Mutating a nanobody against a DUF2190 domain-containing protein

The target is a DUF2190 domain-containing protein from the Bacteroidota/Chlorobiota group.

Target sequence: MAIPSKTFQPTLTLTIKATMDLPAYRFVDYQGKLCDDNQKALGVCVGKWSSGSYAGIIVLGTAIVEAGGTINAGDKVASDAYGRAKVATTGEVNGRALNSANIGEFVRILLVP

Starting nanobody, numbered sequentially along the chain: QVQLVESGGGLVQAGGSLRLSCGASGTTSSIYLMGWYRQASGKQRELVASINDDGRANYADSVKGRFTISRDNAKNTVYLQMNSLKPEDTAVYYCKALTVSGYSADDYWGQGTQVTVSS

The two are predicted to dock like this:
Amino acid sequence: MAIPSKTFQPTLTLTIKATMDLPAYRFVDYQGKLCDDNQKALGVCVGKWSSGSYAGIIVLGTAIVEAGGTINAGDKVASDAYGRAKVATTGEVNGRALNSANIGEFVRILLVP
Amino acid sequence: QVQLVESGGGLVQAGGSLRLSCGASGTTSSIYLMGWYRQASGKQRELVASINDDGRANYADSVKGRFTISRDNAKNTVYLQMNSLKPEDTAVYYCKALTVSGYSADDYWGQGTQVTVSS
Repeated sequence: MAIPSKTFQPTLTLTIKATMDLPAYRFVDYQGKLCDDNQKALGVCVGKWSSGSYAGIIVLGTAIVEAGGTINAGDKVASDAYGRAKVATTGEVNGRALNSANIGEFVRILLVP
Repeated sequence: QVQLVESGGGLVQAGGSLRLSCGASGTTSSIYLMGWYRQASGKQRELVASINDDGRANYADSVKGRFTISRDNAKNTVYLQMNSLKPEDTAVYYCKALTVSGYSADDYWGQGTQVTVSS
């Protein structure tokens, strides 16, 4: 039978100051903003955070990220221009996909520092 | 648990229109994404359109410009306006809701509604 849910298991979460409004389930950079296209992520925010607040960022373990395109299980994953997961080509790799997803759905990512 | 009920399917001539509705019921704290998927006989289920809780919509290339997804968060209801229907749009259309609670995300599916487009 199909697994009915996608769980994720952070092993390390850091707190950083959000320097812009952060939507949930996005890659976040080292400056507390959404990752740009192909930028190396610090990690993933799991909630919405207002600019100026101190956001919880999953930096190790697994996390869910909104897909910005089609991803297949096993793909190397990078950030798109809005901090969503996309298939990595030549840029920074933020992790590996543990499931397949369509745009707007969640992909569970094994994070790679 | 979330239950999804689709309505609005049926038989329509090519070039015609249909509007699908899907209402979500049950106790839920967050429905992150609602959407429509379709499965034609002998084919894999494919995304048609989806819309998240802040109104961002996604469309399959095959339906862009013809279909419009919308969502009423107060009613937990998603709509698909299907215009300029083609025989290739014939399929069972399934509603999907994607929920989040804690460290878990869950998919819920409706039972489907048949759309048949005759030439």

All structures and effects on binding described here are computed predictions, not measurements.

Leu98Ile, in the nanobody's CDR3, is predicted to be favorable for binding. Leucine rests against the target's Phe106, and isoleucine keeps that contact while also reaching the neighboring Glu105. Branching nearer the backbone probably lets the same hydrophobic bulk fit this target strand more closely. The variant becomes the parent.

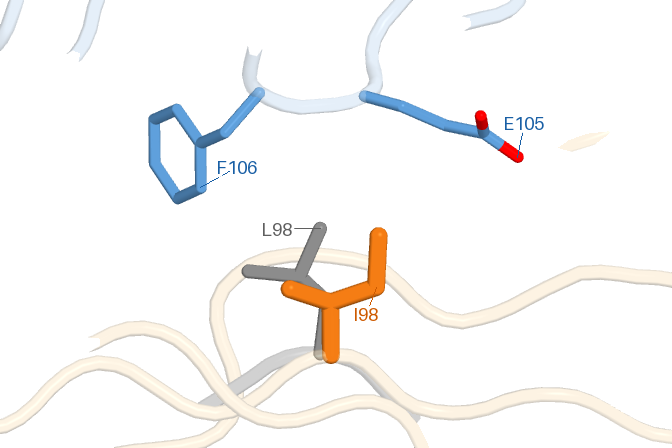
Leu98Ile beside Glu105 and Phe106, with the old side chain in gray, the new one in orange and target residues in blue. The close-ups each come from a single predicted structure, whose polar contacts are dashed; the text follows the consensus of the predictions, so the two can differ.

Tyr32Thr, in CDR1, gives a variant predicted to bind more loosely than the parent. Tyrosine lies against the target's Phe106 and forms a hydrogen bond to its Glu66. Threonine retains the Phe106 contact but loses the hydrogen bond, presumably because its hydroxyl sits on too short a side chain. Tyr32 stays.

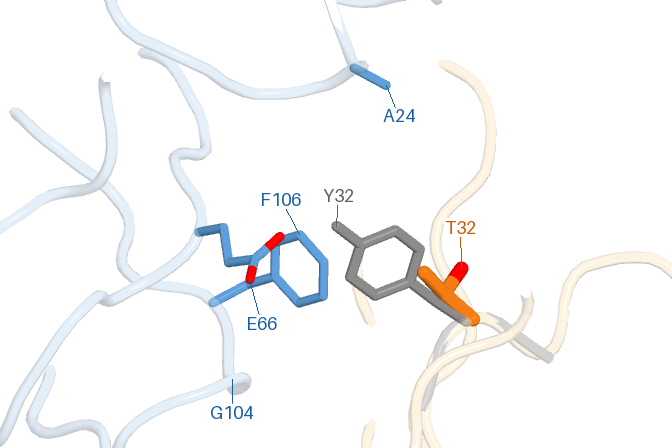
Tyr32Thr with target residues Ala24, Glu66, Gly104 and Phe106.

Predicted binding by the Asn58Gly variant trails that of the parent by a wide margin. This CDR2 asparagine leans on the target's Ile103, whereas glycine makes no lasting contact. Removing the side chain may both leave a gap and loosen the nanobody's backbone, and the mutation is dropped.

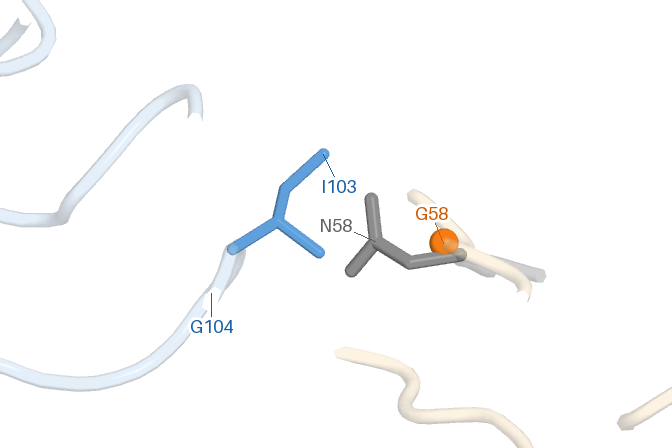
Asn58Gly with target residues Ile103 and Gly104.

Together, Gly102Leu and Tyr103Asp in CDR3 are predicted to be strongly unfavorable. In the parent, Gly102 has no persistent partner and Tyr103 lies against the target's Phe8. The variant docks differently, with Leu102 against the target's Asp21, Lys48 and Trp49, and Asp103 in a salt bridge with Lys48. These contacts apparently do not make up for leaving the original arrangement. The effects of the two mutations cannot be separated, and neither is kept.

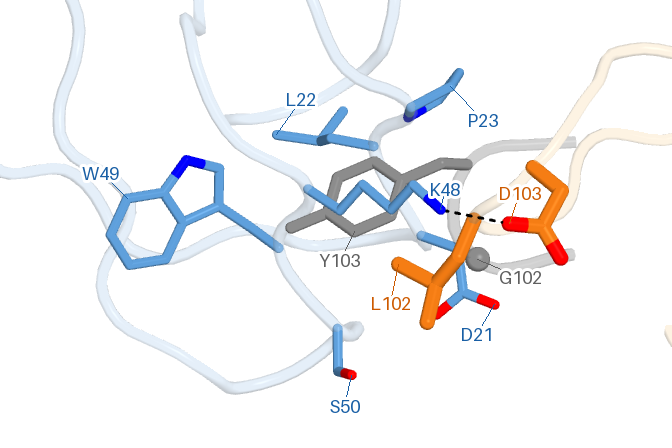
Gly102Leu and Tyr103Asp near target residues Asp21, Lys48 and Trp49, with the old binder laid onto the new pose.

Lys96Asn, at the base of CDR3, yields a much looser predicted binder than the parent. Lysine forms a salt bridge with the target's Glu105, which the shorter, uncharged asparagine cannot reproduce. The variant cannot be placed reliably on the target, so its contacts are unknown, but the result suggests that this charge pair anchors the complex. Lys96 is retained.

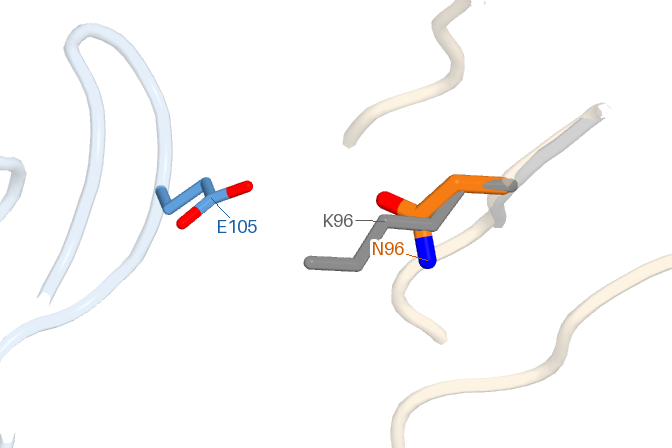
Lys96Asn and target residue Glu105, with the variant laid onto the earlier design's pose.

Modelled binding by the Arg56Asn variant, altered in CDR2, falls short of the parent's. Arginine forms a salt bridge with the target's Glu66 while lying close to the like charges of its Arg26 and Arg84. Asparagine escapes that repulsion but holds on to nothing, although the nanobody's Asp54 gains a salt bridge with the target's Lys48. The Glu66 pairing seems worth its electrostatic cost, and Arg56 stays.

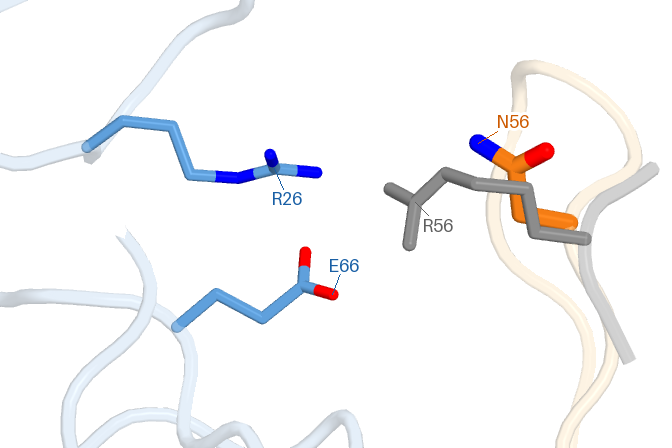
Arg56Asn with target residues Arg26 and Glu66.

Tyr103Gln is computed to favor binding. Tyrosine lies against the target's Phe8, but glutamine settles elsewhere, against the target's Ile58 and Ala63. Its side chain forms a hydrogen bond to the backbone of Ile64, and its own backbone bonds to Arg108. The nanobody's Gly102 also gains a backbone hydrogen bond to the target's Tyr25, while framework Leu47 loses touch with the target's Asn102. A slender, neutral amide plausibly suits a site that offers both nonpolar surface and a free backbone group. This variant is the new parent.

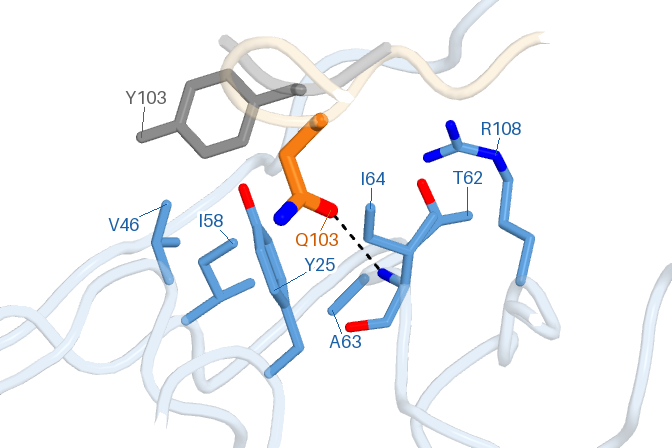
Tyr103Gln with target residues Tyr25, Ile58, Ala63, Ile64 and Arg108.

Asn52Arg, in CDR2, makes the nanobody a looser predicted binder than the parent. Asparagine only grazes the target's Glu66, whereas arginine forms a salt bridge with it, so the contacts alone do not explain the loss. Possibly another positive charge is unwelcome when the nanobody's Arg56 already pairs with that glutamate. The mutation is discarded.

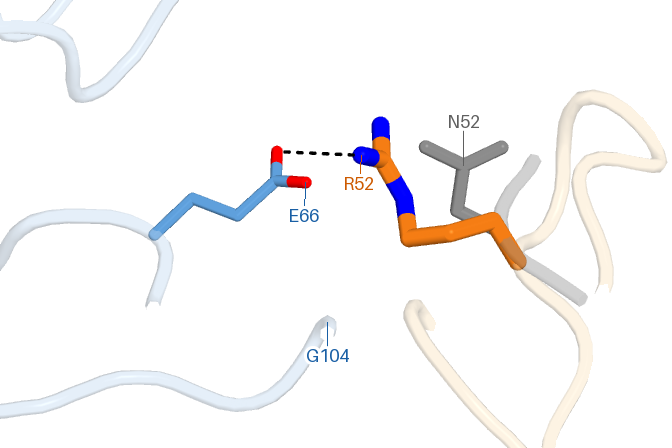
Asn52Arg with target residues Glu66 and Gly104.

Predicted binding by the Leu33Tyr variant resembles that of the parent. Either side chain at this CDR1 position covers the target's Gly104 and Glu105. The nanobody's Asn52 gains a hydrogen bond to the backbone of Gly104, with no evident net benefit. The site appears to accommodate a ring without rewarding it, and Leu33 remains.

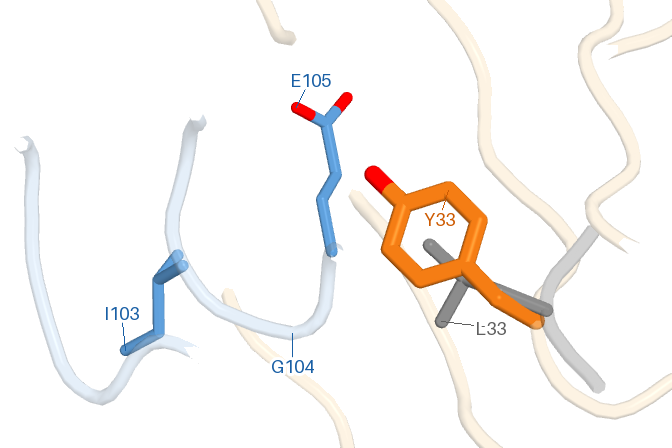
Leu33Tyr with target residues Ile103, Gly104 and Glu105.

Arg56Lys is predicted to be very unfavorable for binding. The positive charge that pairs with the target's Glu66 is preserved, yet the model finds no dependable placement for the variant. Since asparagine also falls short here, the site probably depends on the reach and the broad hydrogen-bonding guanidinium group of arginine, and not on charge alone. The parent is unchanged.

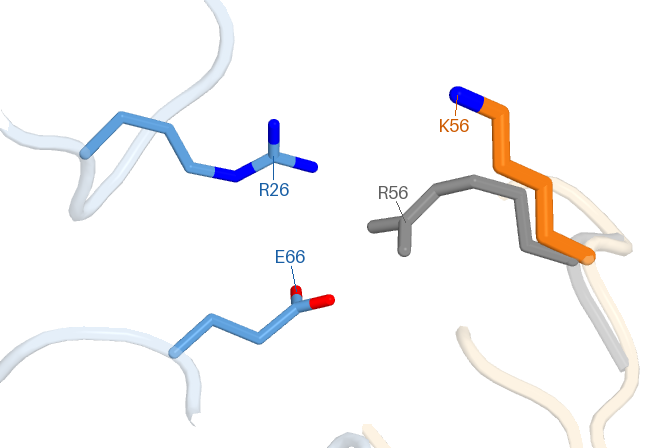
Arg56Lys with target residues Arg26 and Glu66, the variant laid onto the earlier design's pose.

With Gln103Lys, the nanobody is expected to bind far more loosely than the parent. Lysine gives up glutamine's contacts with the target's Ile58, Ala63, Ile64 and Arg108, and merely brushes Thr7 and Phe8. The bond from the nanobody's Gly102 to the target's Tyr25 goes too. Several contacts of the starting design return, including those of the nanobody's Ala105 and Asp106 with the target's Lys6 and Ser5, but do not compensate. A positive charge may be hard to accommodate on nonpolar surface near the target's Arg108. Gln103 is kept.

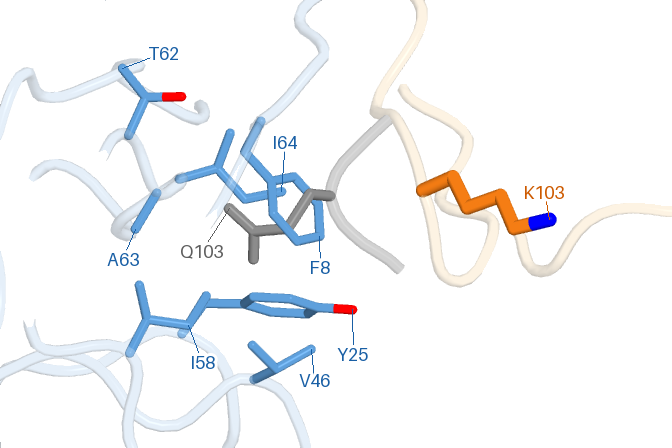
Gln103Lys with target residues Phe8, Ile58, Ala63 and Ile64.

Computed binding by the Gln103Trp variant lags behind that of the parent. Tryptophan behaves much like the original tyrosine, resting on the target's Phe8 and Pro10 and pairing backbone to backbone with Phe8. The nanobody's Ala105 and Asp107 engage the target's Lys6, but glutamine's contacts and the Gly102 hydrogen bond disappear. An aromatic ring seems able to use the Phe8 surface but not the site that glutamine occupies. The variant is set aside.

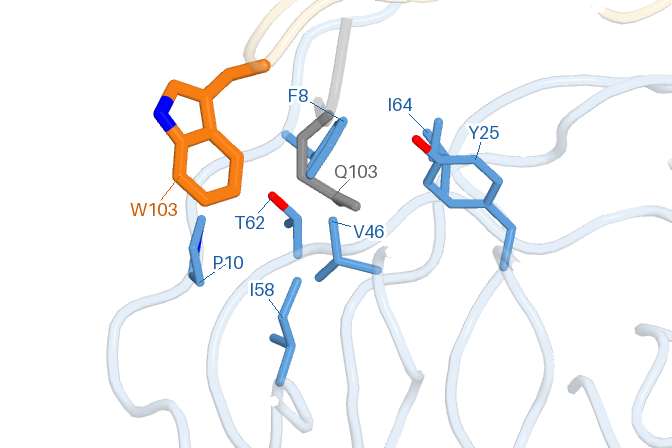
Gln103Trp with target residues Phe8, Pro10, Ile58 and Ile64.

Gly102Ala is strongly unfavorable for predicted binding. The glycine backbone forms a hydrogen bond to the target's Tyr25, whereas alanine only skims its Phe8. The neighboring Gln103 loses its hold on the target's Ile58, Ala63 and Ile64, while the nanobody's Ala105 and Asp107 again engage the target's Lys6. So large an effect from one methyl group suggests that the loop needs the small size or backbone freedom of glycine. Gly102 stays.

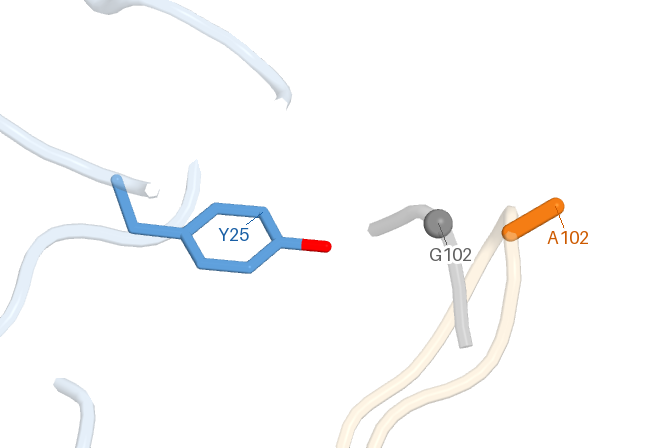
Gly102Ala with target residue Tyr25.

Combining Ser104Tyr and Ala105Tyr in CDR3 produces a tighter predicted binder than the parent. Serine has only a glancing contact with the target's Arg108, and alanine rests on its Phe106. Tyr104 now lies along the target's Ser5 and Thr7. Tyr105 spreads across Lys6, Thr7, Phe8, Ile64 and Phe106, and pairs backbone to backbone with Lys6.

The rest of the loop adjusts. Gln103 leaves the target's Ile58 and Ala63 and bonds through its backbone to Thr7, and Gly102 releases the target's Tyr25. The nanobody's Tyr32 and Leu47 pick up the target's Tyr25 and Asn102, respectively. The new rings probably help by burying more surface and tying the target's N-terminal segment to its strands, though neither can be credited alone. The double mutant becomes the parent.

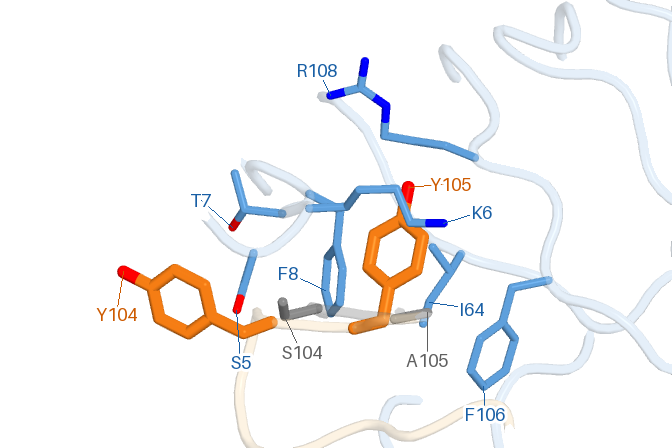
Ser104Tyr and Ala105Tyr with target residues Ser5, Lys6, Thr7, Phe8, Ile64, Phe106 and Arg108.

Modelled binding by the variant carrying Leu33Tyr and Asp54Glu trails that of the parent. Tyr33 again covers the target's Gly104 and Glu105, as leucine does. In CDR2, Asp54 scarcely reaches the target's Lys48, while the longer glutamate forms a salt bridge with it. These contacts offer no clear reason for the decline. Leu33Tyr alone is neutral in an earlier parent, which casts suspicion on Asp54Glu without isolating it. Neither is carried forward.

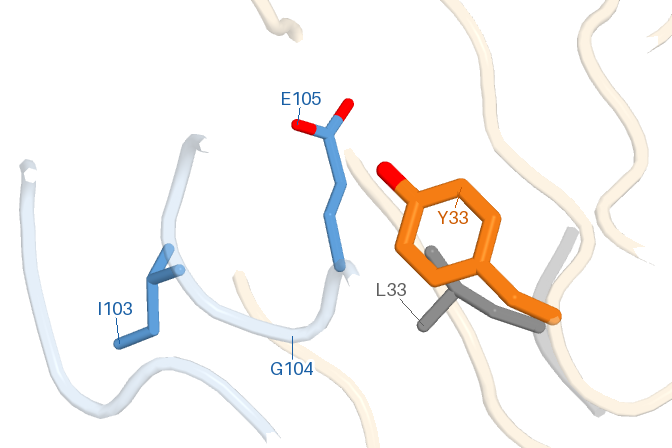
Leu33Tyr with target residues Ile103, Gly104 and Glu105.

Tyr105Gln together with Asp107Thr, both in CDR3, is predicted to be highly unfavorable. Of tyrosine's broad footprint on the target, glutamine keeps only Phe106, and threonine loses aspartate's salt bridge with the target's Lys6. Gln103 gives up its backbone bonds to the target's Thr7 and Phe8 and returns to Ile58 and Ile64, while Gly102 regains the target's Tyr25. Losing the grip on the target's N-terminal segment is the likely cause, although each mutation's share is unknown. The parent is retained.

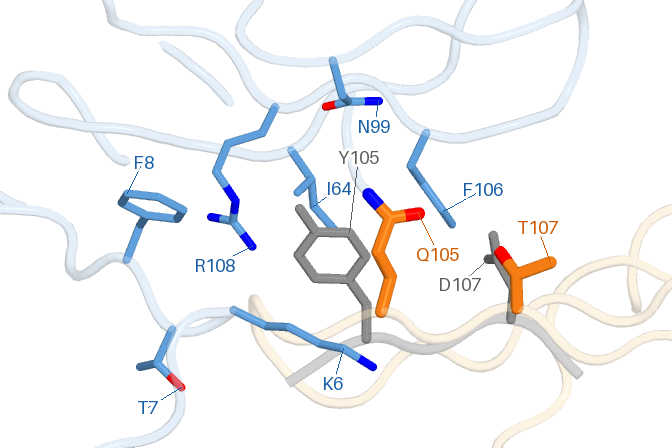
Tyr105Gln and Asp107Thr with target residues Lys6, Thr7, Phe8, Ile64 and Phe106.

The best design overall carries Leu98Ile, Tyr103Gln, Ser104Tyr and Ala105Tyr. It is predicted to bind far better than the starting nanobody, and its interface is modelled with confidence.

Final sequence: QVQLVESGGGLVQAGGSLRLSCGASGTTSSIYLMGWYRQASGKQRELVASINDDGRANYADSVKGRFTISRDNAKNTVYLQMNSLKPEDTAVYYCKAITVSGQYYDDYWGQGTQVTVSS

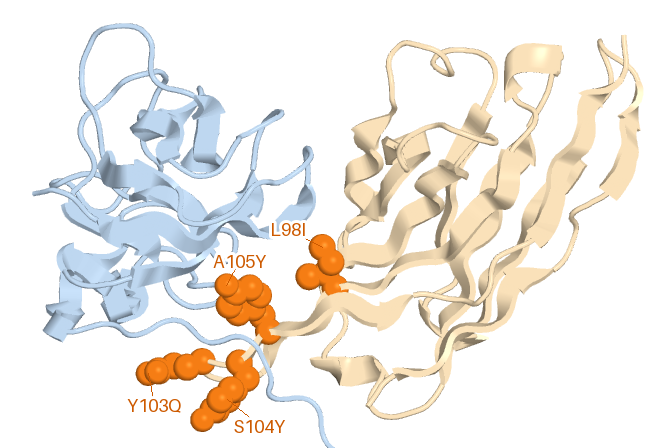
The whole final complex, with the target in pale blue, the binder in pale orange and the side chains that differ from the start as orange spheres.

The predictions favor a binder that holds both the target's strand around Glu105 and Phe106 and its N-terminal segment from Ser5 to Pro10. Target Phe106 takes hydrophobic and aromatic side chains, supplied by the nanobody's Tyr32, Ile98, Val100 and Tyr105. Target Glu105 is met by Lys96 and a hydrogen bond from Tyr37, and target Glu66 by Arg56 and the Tyr32 hydroxyl. Asn58 covers the target's Ile103, and either leucine or tyrosine serves at binder position 33. Along the N-terminal segment, the favored CDR3 has glycine at 102, neutral glutamine at 103 and the tyrosine pair at 104 and 105, with Asp106 bonding to the target's Ser5 and Asp107 pairing with its Lys6.

The predictions disfavor the smaller side chains tried at binder positions 32, 58 and 96, replacing Arg56 even with lysine, enlarging Gly102, and putting a charge or a bulky ring at 103. Extra salt bridges to the target's Glu66 or Lys48 bring no predicted gain in the variants that form them. The gains come instead from reshaping how CDR3 fits the target while leaving the existing charge pairs in place.